The target is a MerR family transcriptional regulator from Chloroflexota, or possibly one domain of it. The site combines a helical surface with neighboring strands and loops, and it offers a mix of hydrophobic, polar and charged side chains.

Target sequence: MRSGSSLNNYRVSARTQEVRMTSRQQPDWDEPCFVISVVSRMVGVNAQTLRYYERIELVEPSRSGGNIRLYSQRDIERLRRIKTLVYDMGVNAAGVDVILRLTDQIQQLEGTVEVLRGELERVTEEG

The starting design, a 77-residue minibinder: MSARELLREVLEEFITPEETELYMYYGDKFDDEELEEIIAYILEVAKKAKEKGEDVKFYAQKAIYYQLEFFQEFFEQ

A model of the two together, with the target as the first chain:
Amino acid sequence: MRSGSSLNNYRVSARTQEVRMTSRQQPDWDEPCFVISVVSRMVGVNAQTLRYYERIELVEPSRSGGNIRLYSQRDIERLRRIKTLVYDMGVNAAGVDVILRLTDQIQQLEGTVEVLRGELERVTEEG
Amino acid sequence: MSARELLREVLEEFITPEETELYMYYGDKFDDEELEEIIAYILEVAKKAKEKGEDVKFYAQKAIYYQLEFFQEFFEQ
Repeated sequence: MRSGSSLNNYRVSARTQEVRMTSRQQPDWDEPCFVISVVSRMVGVNAQTLRYYERIELVEPSRSGGNIRLYSQRDIERLRRIKTLVYDMGVNAAGVDVILRLTDQIQQLEGTVEVLRGELERVTEEG
Repeated sequence: MSARELLREVLEEFITPEETELYMYYGDKFDDEELEEIIAYILEVAKKAKEKGEDVKFYAQKAIYYQLEFFQEFFEQ
């Protein structure tokens, strides 16, 4: 359950927005910036299991120069999907791999349709 | 000095007191070994920036803010 502590509410002030403007860039979807301990707590999957998922190539985190595993937002979303498939649906590792590939393909096709629809609108606007 | 106290000191070098308290609020979810990993990463980023003659504060802040924004999104949904 999410808690709405008074400290968190304080952070949404106008001052908070001004500070974010000076550091303003959100991480790119693909930017590796989260260590395994943080990811473990946020996804709810222990670090040993996260290392196993890397070993069987379900996720490919980057390494820092000091050899610390770094996960991106894309990696974390992928881990959430792996967790759902394994723990909620009982899918084995090979099945997870296939499902994630098919899901990625579906998303890519849907994105292509959206692009083509936008192009159609642009072409027909001058008409 | 505990990992939690060391984390606070590291954060105070790079971010505001208000941001530090928010980070420490989420930091309560981590044990000492996990905090040590977080600290090591922040310090590695700072050390690399210093060795390259880059803006140490900027890169350390970037590493810290990415995690803090993720904490807020995840724990508050």

All structures here are models, and every effect on binding is a prediction from evaluating them, with nothing measured. Each step makes one or more replacements in the incumbent, the best binder so far, and is compared with it.

## Step 1: Positions 69 and 74

What does Glu69Gln/Phe74Leu do in the binder's fourth helix?

The pair is predicted to weaken binding. In the starting design, Glu69 hydrogen-bonds to target Gln26 and Phe74 rests against target Met42. The replacements remove a charge and an aromatic ring, and either loss could matter. The variant has no reliably modelled position on the target, so its contacts cannot settle which.

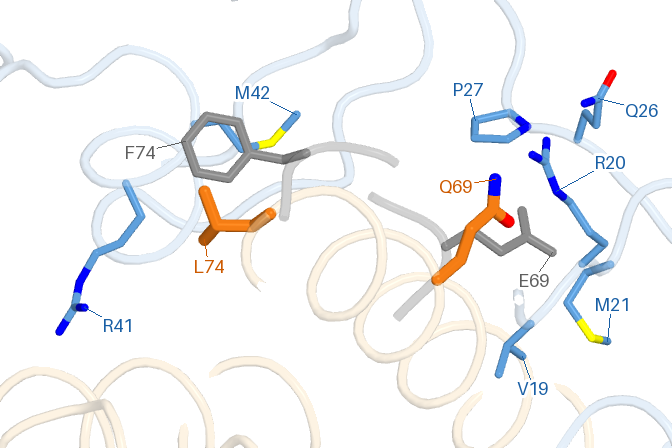
Glu69Gln/Phe74Leu near target Gln26 and Met42, with old side chains in gray, new ones in orange and target residues in blue. In every panel, a dashed line is a polar contact in that particular model; a bond that most other predictions lack is treated as absent in the text.

## Step 2: Position 41

How does Tyr41His fare in the third helix?

It scores below the incumbent. The binder's Tyr41 lies on a hydrophobic patch made of target Val35, Ile68 and Leu70. A smaller, more polar histidine would probably cover that patch less well, though the variant's placement is too uncertain to show this.

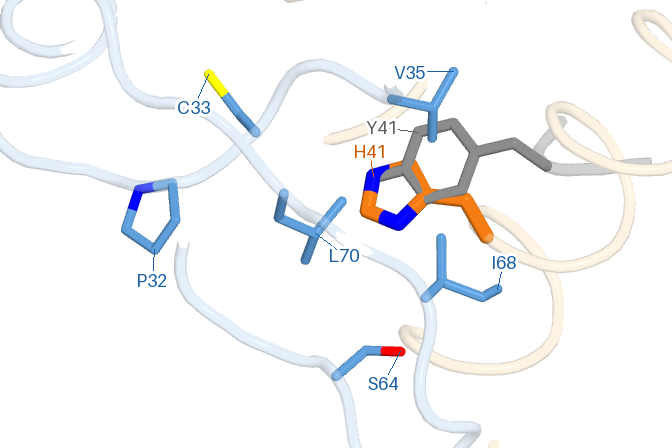
Tyr41His beside target Val35, Ile68 and Leu70.

## Step 3: Position 37

What follows from Glu37Tyr, one turn earlier?

The replacement is computed to be unfavorable. The binder's Glu37 touches target Val35 and hydrogen-bonds to both the side chain and the backbone of target Ser37. A bulky ring is unlikely to reproduce that arrangement, but no dependable model of the new contacts emerges.

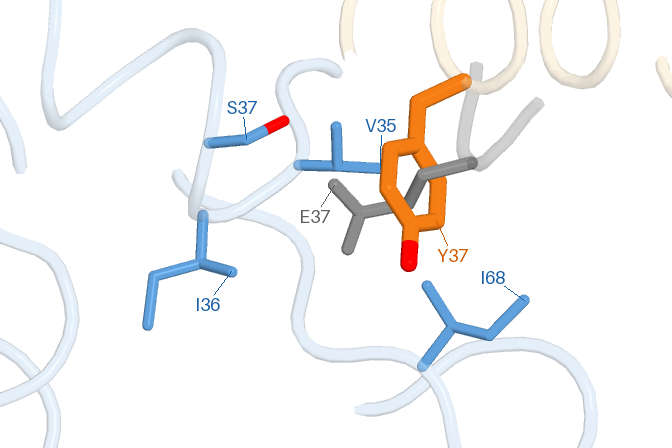
Glu37Tyr with target Val35, Ser37 and Ile68.

## Step 4: Position 44

What is the effect of Glu44Gln?

It is predicted to impair binding. Glu44 of the binder hydrogen-bonds to target Ser64 and to the backbone of target Gly65 and Gly66. Glutamine has similar reach but is uncharged and trades an accepting oxygen for a donor group, which may suit this loop less well. How the variant docks remains unresolved.

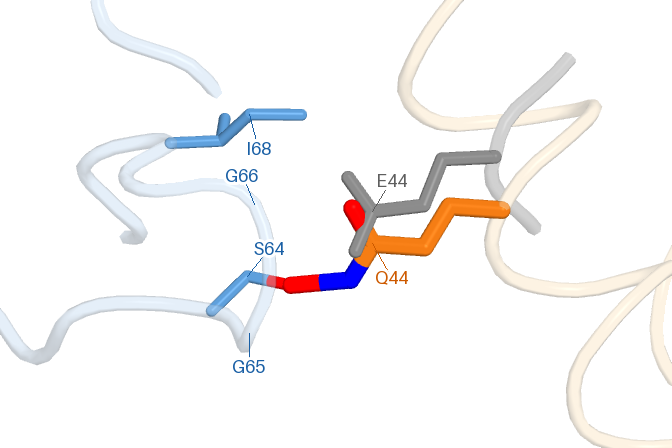
Glu44Gln next to target Ser64, Gly65 and Gly66.

## Step 5: Positions 41 and 70

How does the binder respond to Tyr41Arg/Phe70Leu?

The variant scores below the incumbent. Arginine brings a charge to the position facing target Val35, Ile68 and Leu70. Leucine replaces a ring that meets target Phe34, Met42 and Ile76. With both changed and no trustworthy bound arrangement, neither can be singled out.

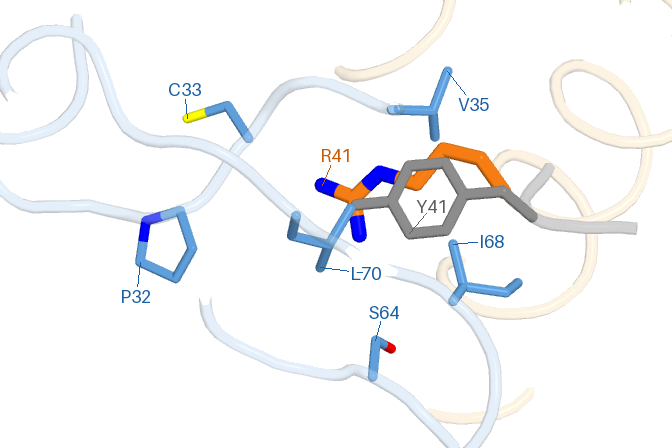
Tyr41Arg among target Val35, Ser64, Ile68 and Leu70.

## Step 6: Positions 48 and 70

What about Lys48Leu/Phe70Tyr?

This combination is predicted to weaken binding. The binder's Lys48, in the third helix, has no persistent target contact to lose. Tyr70 adds a hydroxyl that might fit poorly among target Phe34, Met42 and Ile76. The variant cannot be placed with assurance, however, and an indirect effect of Leu48 is also possible.

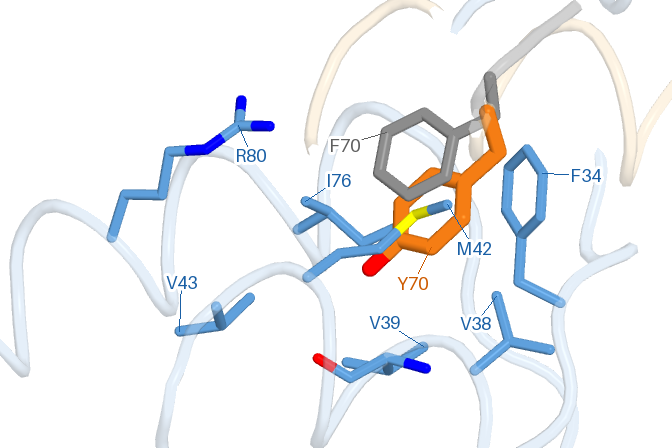
Phe70Tyr, overlaid on the earlier design's pose, near target Phe34, Met42 and Ile76.

## Step 7: Positions 38 and 65

Where does Ile38Val/Tyr65Arg leave the design?

The pair is computed to be unfavorable, so the starting design remains the incumbent. The binder's Ile38 touches target Val38, and its Tyr65 lies against target Ser23. Shortening the first could loosen a hydrophobic contact, while the second gains a charge. The modelled complex is too uncertain to separate these effects.

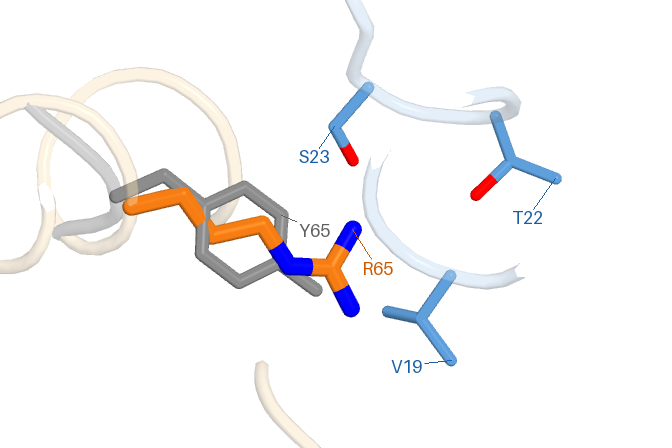
Tyr65Arg, superimposed on the earlier design's pose, with target Val19, Thr22 and Ser23.

## Step 8: Position 69

What happens with Glu69Trp?

It is predicted to strengthen binding greatly. Where glutamate hydrogen-bonded to target Gln26, tryptophan spreads across target Gln26, Pro27, Phe34 and Gln73. The binder shifts, bringing its Tyr66 against target Gln25 and Gln26, and its Phe70 against target Val38. A broad ring system probably suits this spot because it can cover proline and phenylalanine rings as well as the nonpolar stems of glutamines. Trp69 is carried forward in the new incumbent.

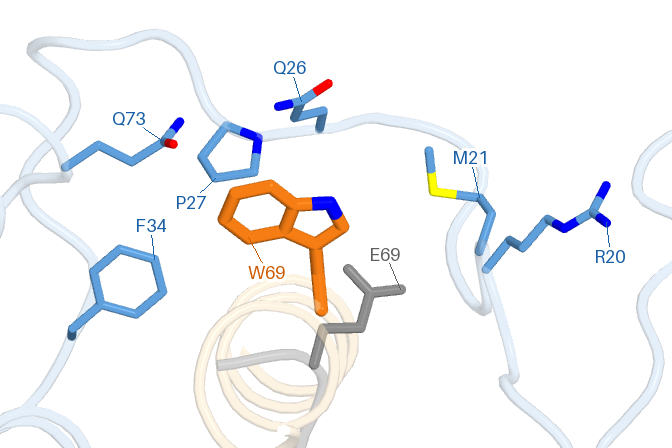
Glu69Trp with target Gln26, Pro27, Phe34 and Gln73.

## Step 9: Position 71

How does Phe71Trp, two residues along, compare?

It scores below the incumbent. The binder's Phe71 touches target Val38, and tryptophan reaches target Met42 as well. Elsewhere, though, binder Trp69 loses target Phe34 and binder Phe74 loses target Ile76. The larger ring seems to gain its contact at its neighbors' expense.

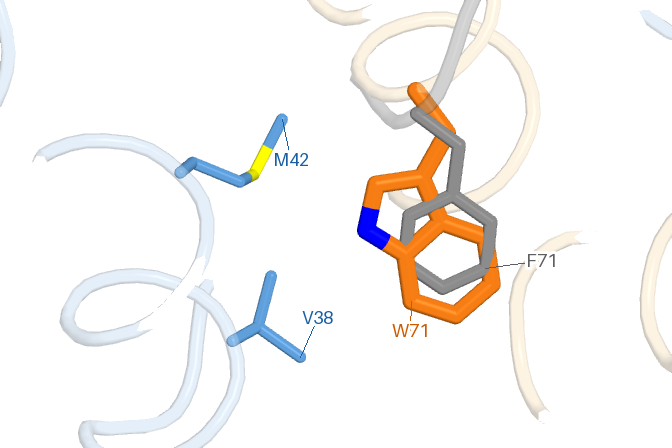
Phe71Trp against target Val38 and Met42.

## Step 10: Position 62

What does the charge reversal Lys62Glu do?

The reversal is predicted to impair binding. The binder's Lys62 forms a salt bridge with target Glu31, whereas glutamate finds no lasting partner and may be repelled. Binder Tyr66 also loses its hydrogen bond to that target glutamate. As in the previous step, Trp69 parts from target Phe34 and Phe74 from target Ile76.

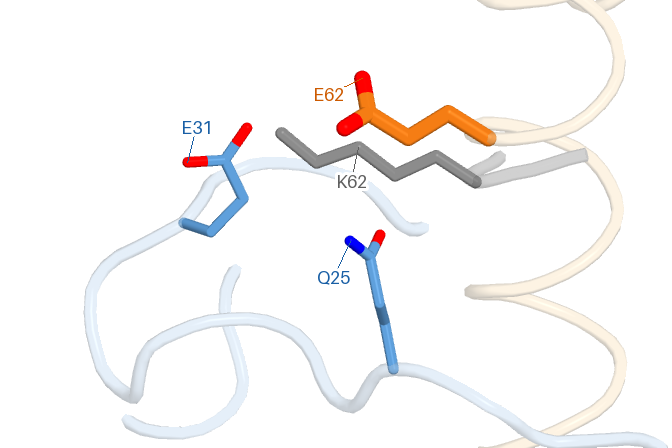
Lys62Glu near target Gln25 and Glu31.

## Step 11: Position 65

What comes of Tyr65Gly?

Predicted binding is essentially unchanged, and the incumbent stays. The binder's Tyr65 has no stable target contact at this stage, and glycine only grazes target Ser23 and Arg24. The binder moves so that Trp69 gains target Arg24 and Gln25. Meanwhile, its Lys62 and Tyr66 lose their bonds to target Glu31, and its Phe74 leaves target Ile76. These gains and losses may offset each other, which suggests that the salt bridge is dispensable.

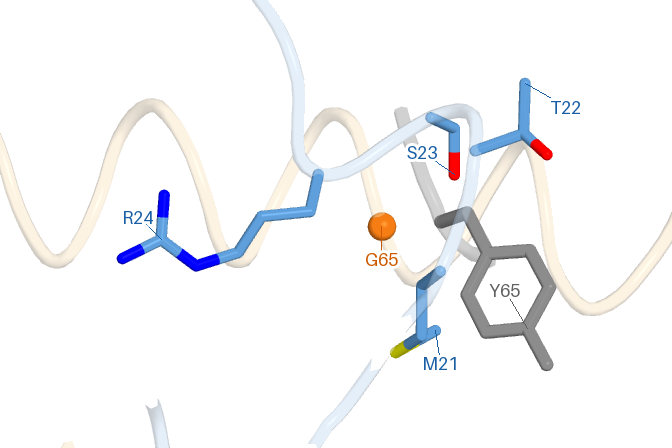
Tyr65Gly alongside target Met21, Thr22, Ser23 and Arg24.

## Step 12: Positions 44 and 66

How does Glu44Asp/Tyr66Pro turn out?

It scores about level with the incumbent and is not kept. The shorter Asp44 gives up the hydrogen bonds to target Ser64, Gly65 and Gly66, and merely brushes target Ser64 and Ile68. Tyr66 lay along target Gln25, Gln26, Pro27, Glu31 and Cys33, hydrogen-bonding to Glu31, while proline meets only target Met21 and Cys33.

In the shifted complex, binder Gln67 hydrogen-bonds to the backbone of target Cys33 and touches target Phe34. Binder Tyr65 reaches target Thr22, and binder Phe74 loses target Ile76. A gain from one replacement could be hiding a cost from the other.

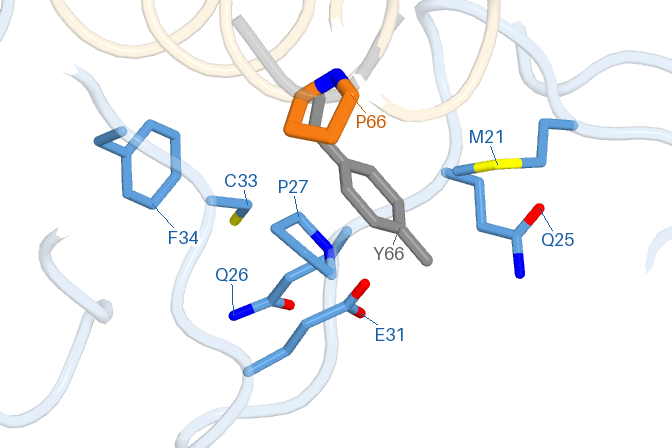
Tyr66Pro with target Met21, Pro27, Glu31 and Cys33.

## Step 13: Positions 66 and 70

And what of Tyr66Pro/Phe70Ala?

This pair is predicted to improve binding by a wide margin. Pro66 gives up tyrosine's hydrogen bond to target Glu31 and nestles against target Met21, Pro27, Cys33 and Phe34. Ala70 keeps target Phe34 and Met42 but no longer reaches target Val38 or Ile76.

The binder settles differently. Its Gln67 now hydrogen-bonds to the backbone of target Cys33 and Val35, and its Tyr41 gains target Ser64. Its Glu37 loses target Val35 and the hydrogen bonds to target Ser37. Two smaller side chains may let the fourth helix sit closer, bringing Gln67 within reach of that backbone. Neither replacement is tested alone, so the credit belongs to the pair, and both join Trp69 in the new incumbent.

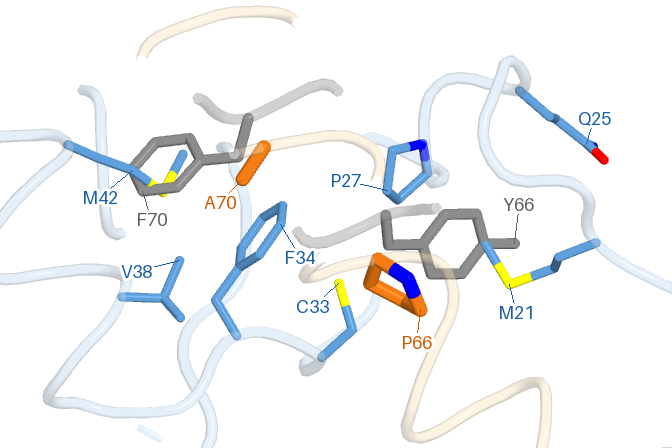
Tyr66Pro/Phe70Ala among target Met21, Pro27, Cys33, Phe34 and Met42.

## Step 14: Position 30

What is the result of Phe30Trp, in the loop before the third helix?

It is computed to be unfavorable. The binder's Phe30 contacts target Ser37, Val38 and Arg41, and tryptophan keeps only the last two. The larger ring may fit less snugly, although so small a change in contacts is only a partial explanation.

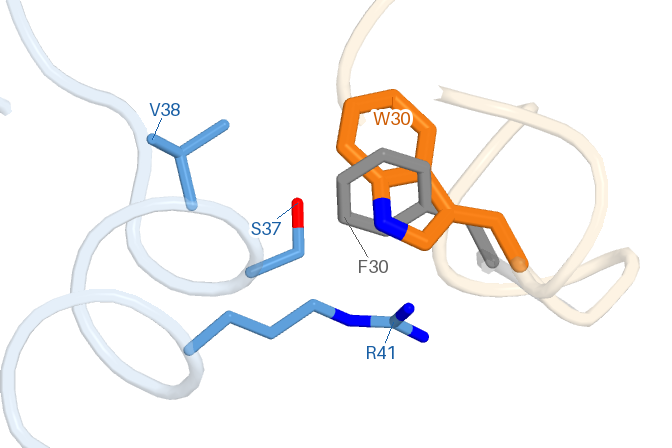
Phe30Trp, with the old binder overlaid on the new pose, beside target Ser37, Val38 and Arg41.

## Step 15: Position 37

What difference does Glu37Leu make?

Predicted binding hardly moves, and the incumbent stands. Glutamate and leucine both touch target Ile68, and binder Glu44 picks up a hydrogen bond to the backbone of target Gly65. The binder's Glu37 no longer bonds to target Ser37 as it did in step 3, which may be why it can now be exchanged.

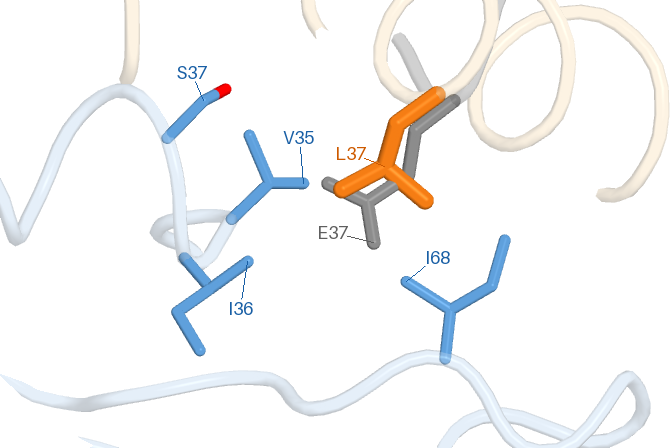
Glu37Leu near target Val35, Ser37 and Ile68.

## Step 16: Position 47

Does Lys47Arg, in the third helix, alter anything?

It scores on a par with the incumbent and is not adopted. Neither side chain holds a contact with the target, and the positive charge is preserved. Binder Glu44 again gains a hydrogen bond to the backbone of target Gly65, with no evident benefit.

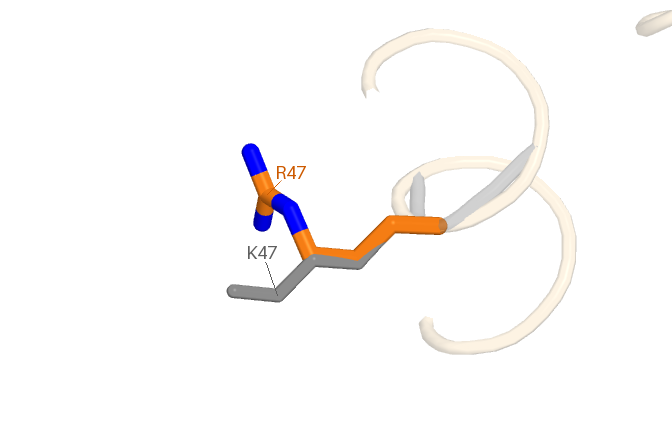
Lys47Arg, with the old binder superimposed on the new pose and no target residue near enough to draw.

## Step 17: Positions 30 and 41

How does Phe30Gln/Tyr41Gly perform?

It is predicted to weaken binding severely. Gln30 touches and hydrogen-bonds to target Ser37 but abandons target Val38 and Arg41. Gly41 only skims target Ile68, where tyrosine covered target Val35, Ser64, Ile68 and Leu70.

As the binder shifts, target Arg41 loses its salt bridge with binder Glu34 and its hydrogen bond to the backbone of binder Lys29. It bonds to the backbone of binder Tyr26 instead, and binder Ile38 meets target Val35. These additions apparently cannot make up for two missing aromatic rings, though each replacement's share is unknown.

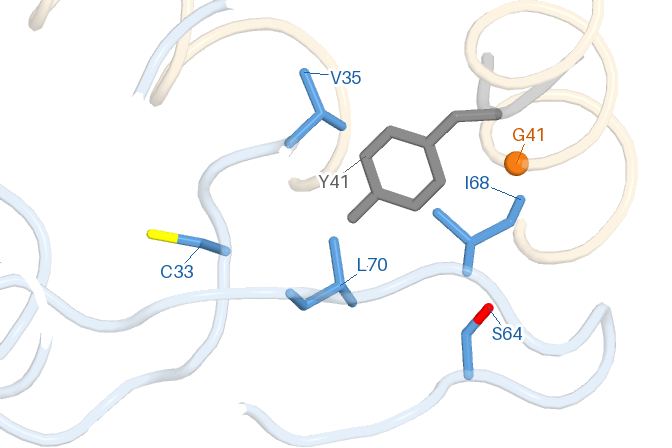
Tyr41Gly facing target Val35, Ser64, Ile68 and Leu70.

## The resulting design

The best design overall is Tyr66Pro/Glu69Trp/Phe70Ala, from step 13. It scores far above the start, and its interface is modelled with confidence.

Its sequence: MSARELLREVLEEFITPEETELYMYYGDKFDDEELEEIIAYILEVAKKAKEKGEDVKFYAQKAIYPQLWAFQEFFEQ

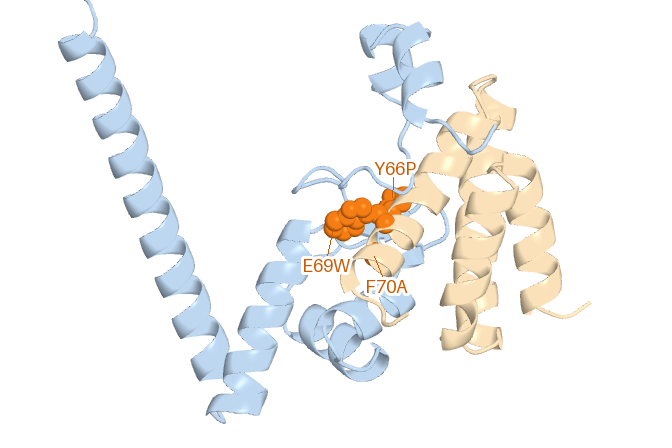
The final complex, with the target in pale blue, the binder in pale orange and side chains that differ from the start as orange spheres.

## What the target wants

The predictions favor a fourth helix that combines one large ring with compact neighbors. Tryptophan at binder position 69 covers target Gln26, Pro27, Phe34 and Gln73, and it is the only replacement shown to help by itself. Proline at 66 and alanine at 70 are favored together, with binder Gln67 hydrogen-bonding to the backbone of target Cys33 and Val35.

Elsewhere, the models favor keeping the binder's existing rings: Tyr41 on target Val35, Ile68 and Leu70, Phe30 on target Ser37, Val38 and Arg41, and Phe71 on target Val38. Acidic side chains suit the polar edges, with binder Glu34 pairing with target Arg41 and binder Glu44 bonding to target Ser64 and the glycine loop after it. In the final design, binder position 37 tolerates leucine and position 47 tolerates arginine.

The predictions argue against tryptophan at binder positions 30 and 71, a negative charge at 62 near target Glu31, histidine at 41, glutamine at 44, and removing the rings at 30 and 41 together. Each of these was tested on just one incumbent, and its effect may differ when the binder sits differently.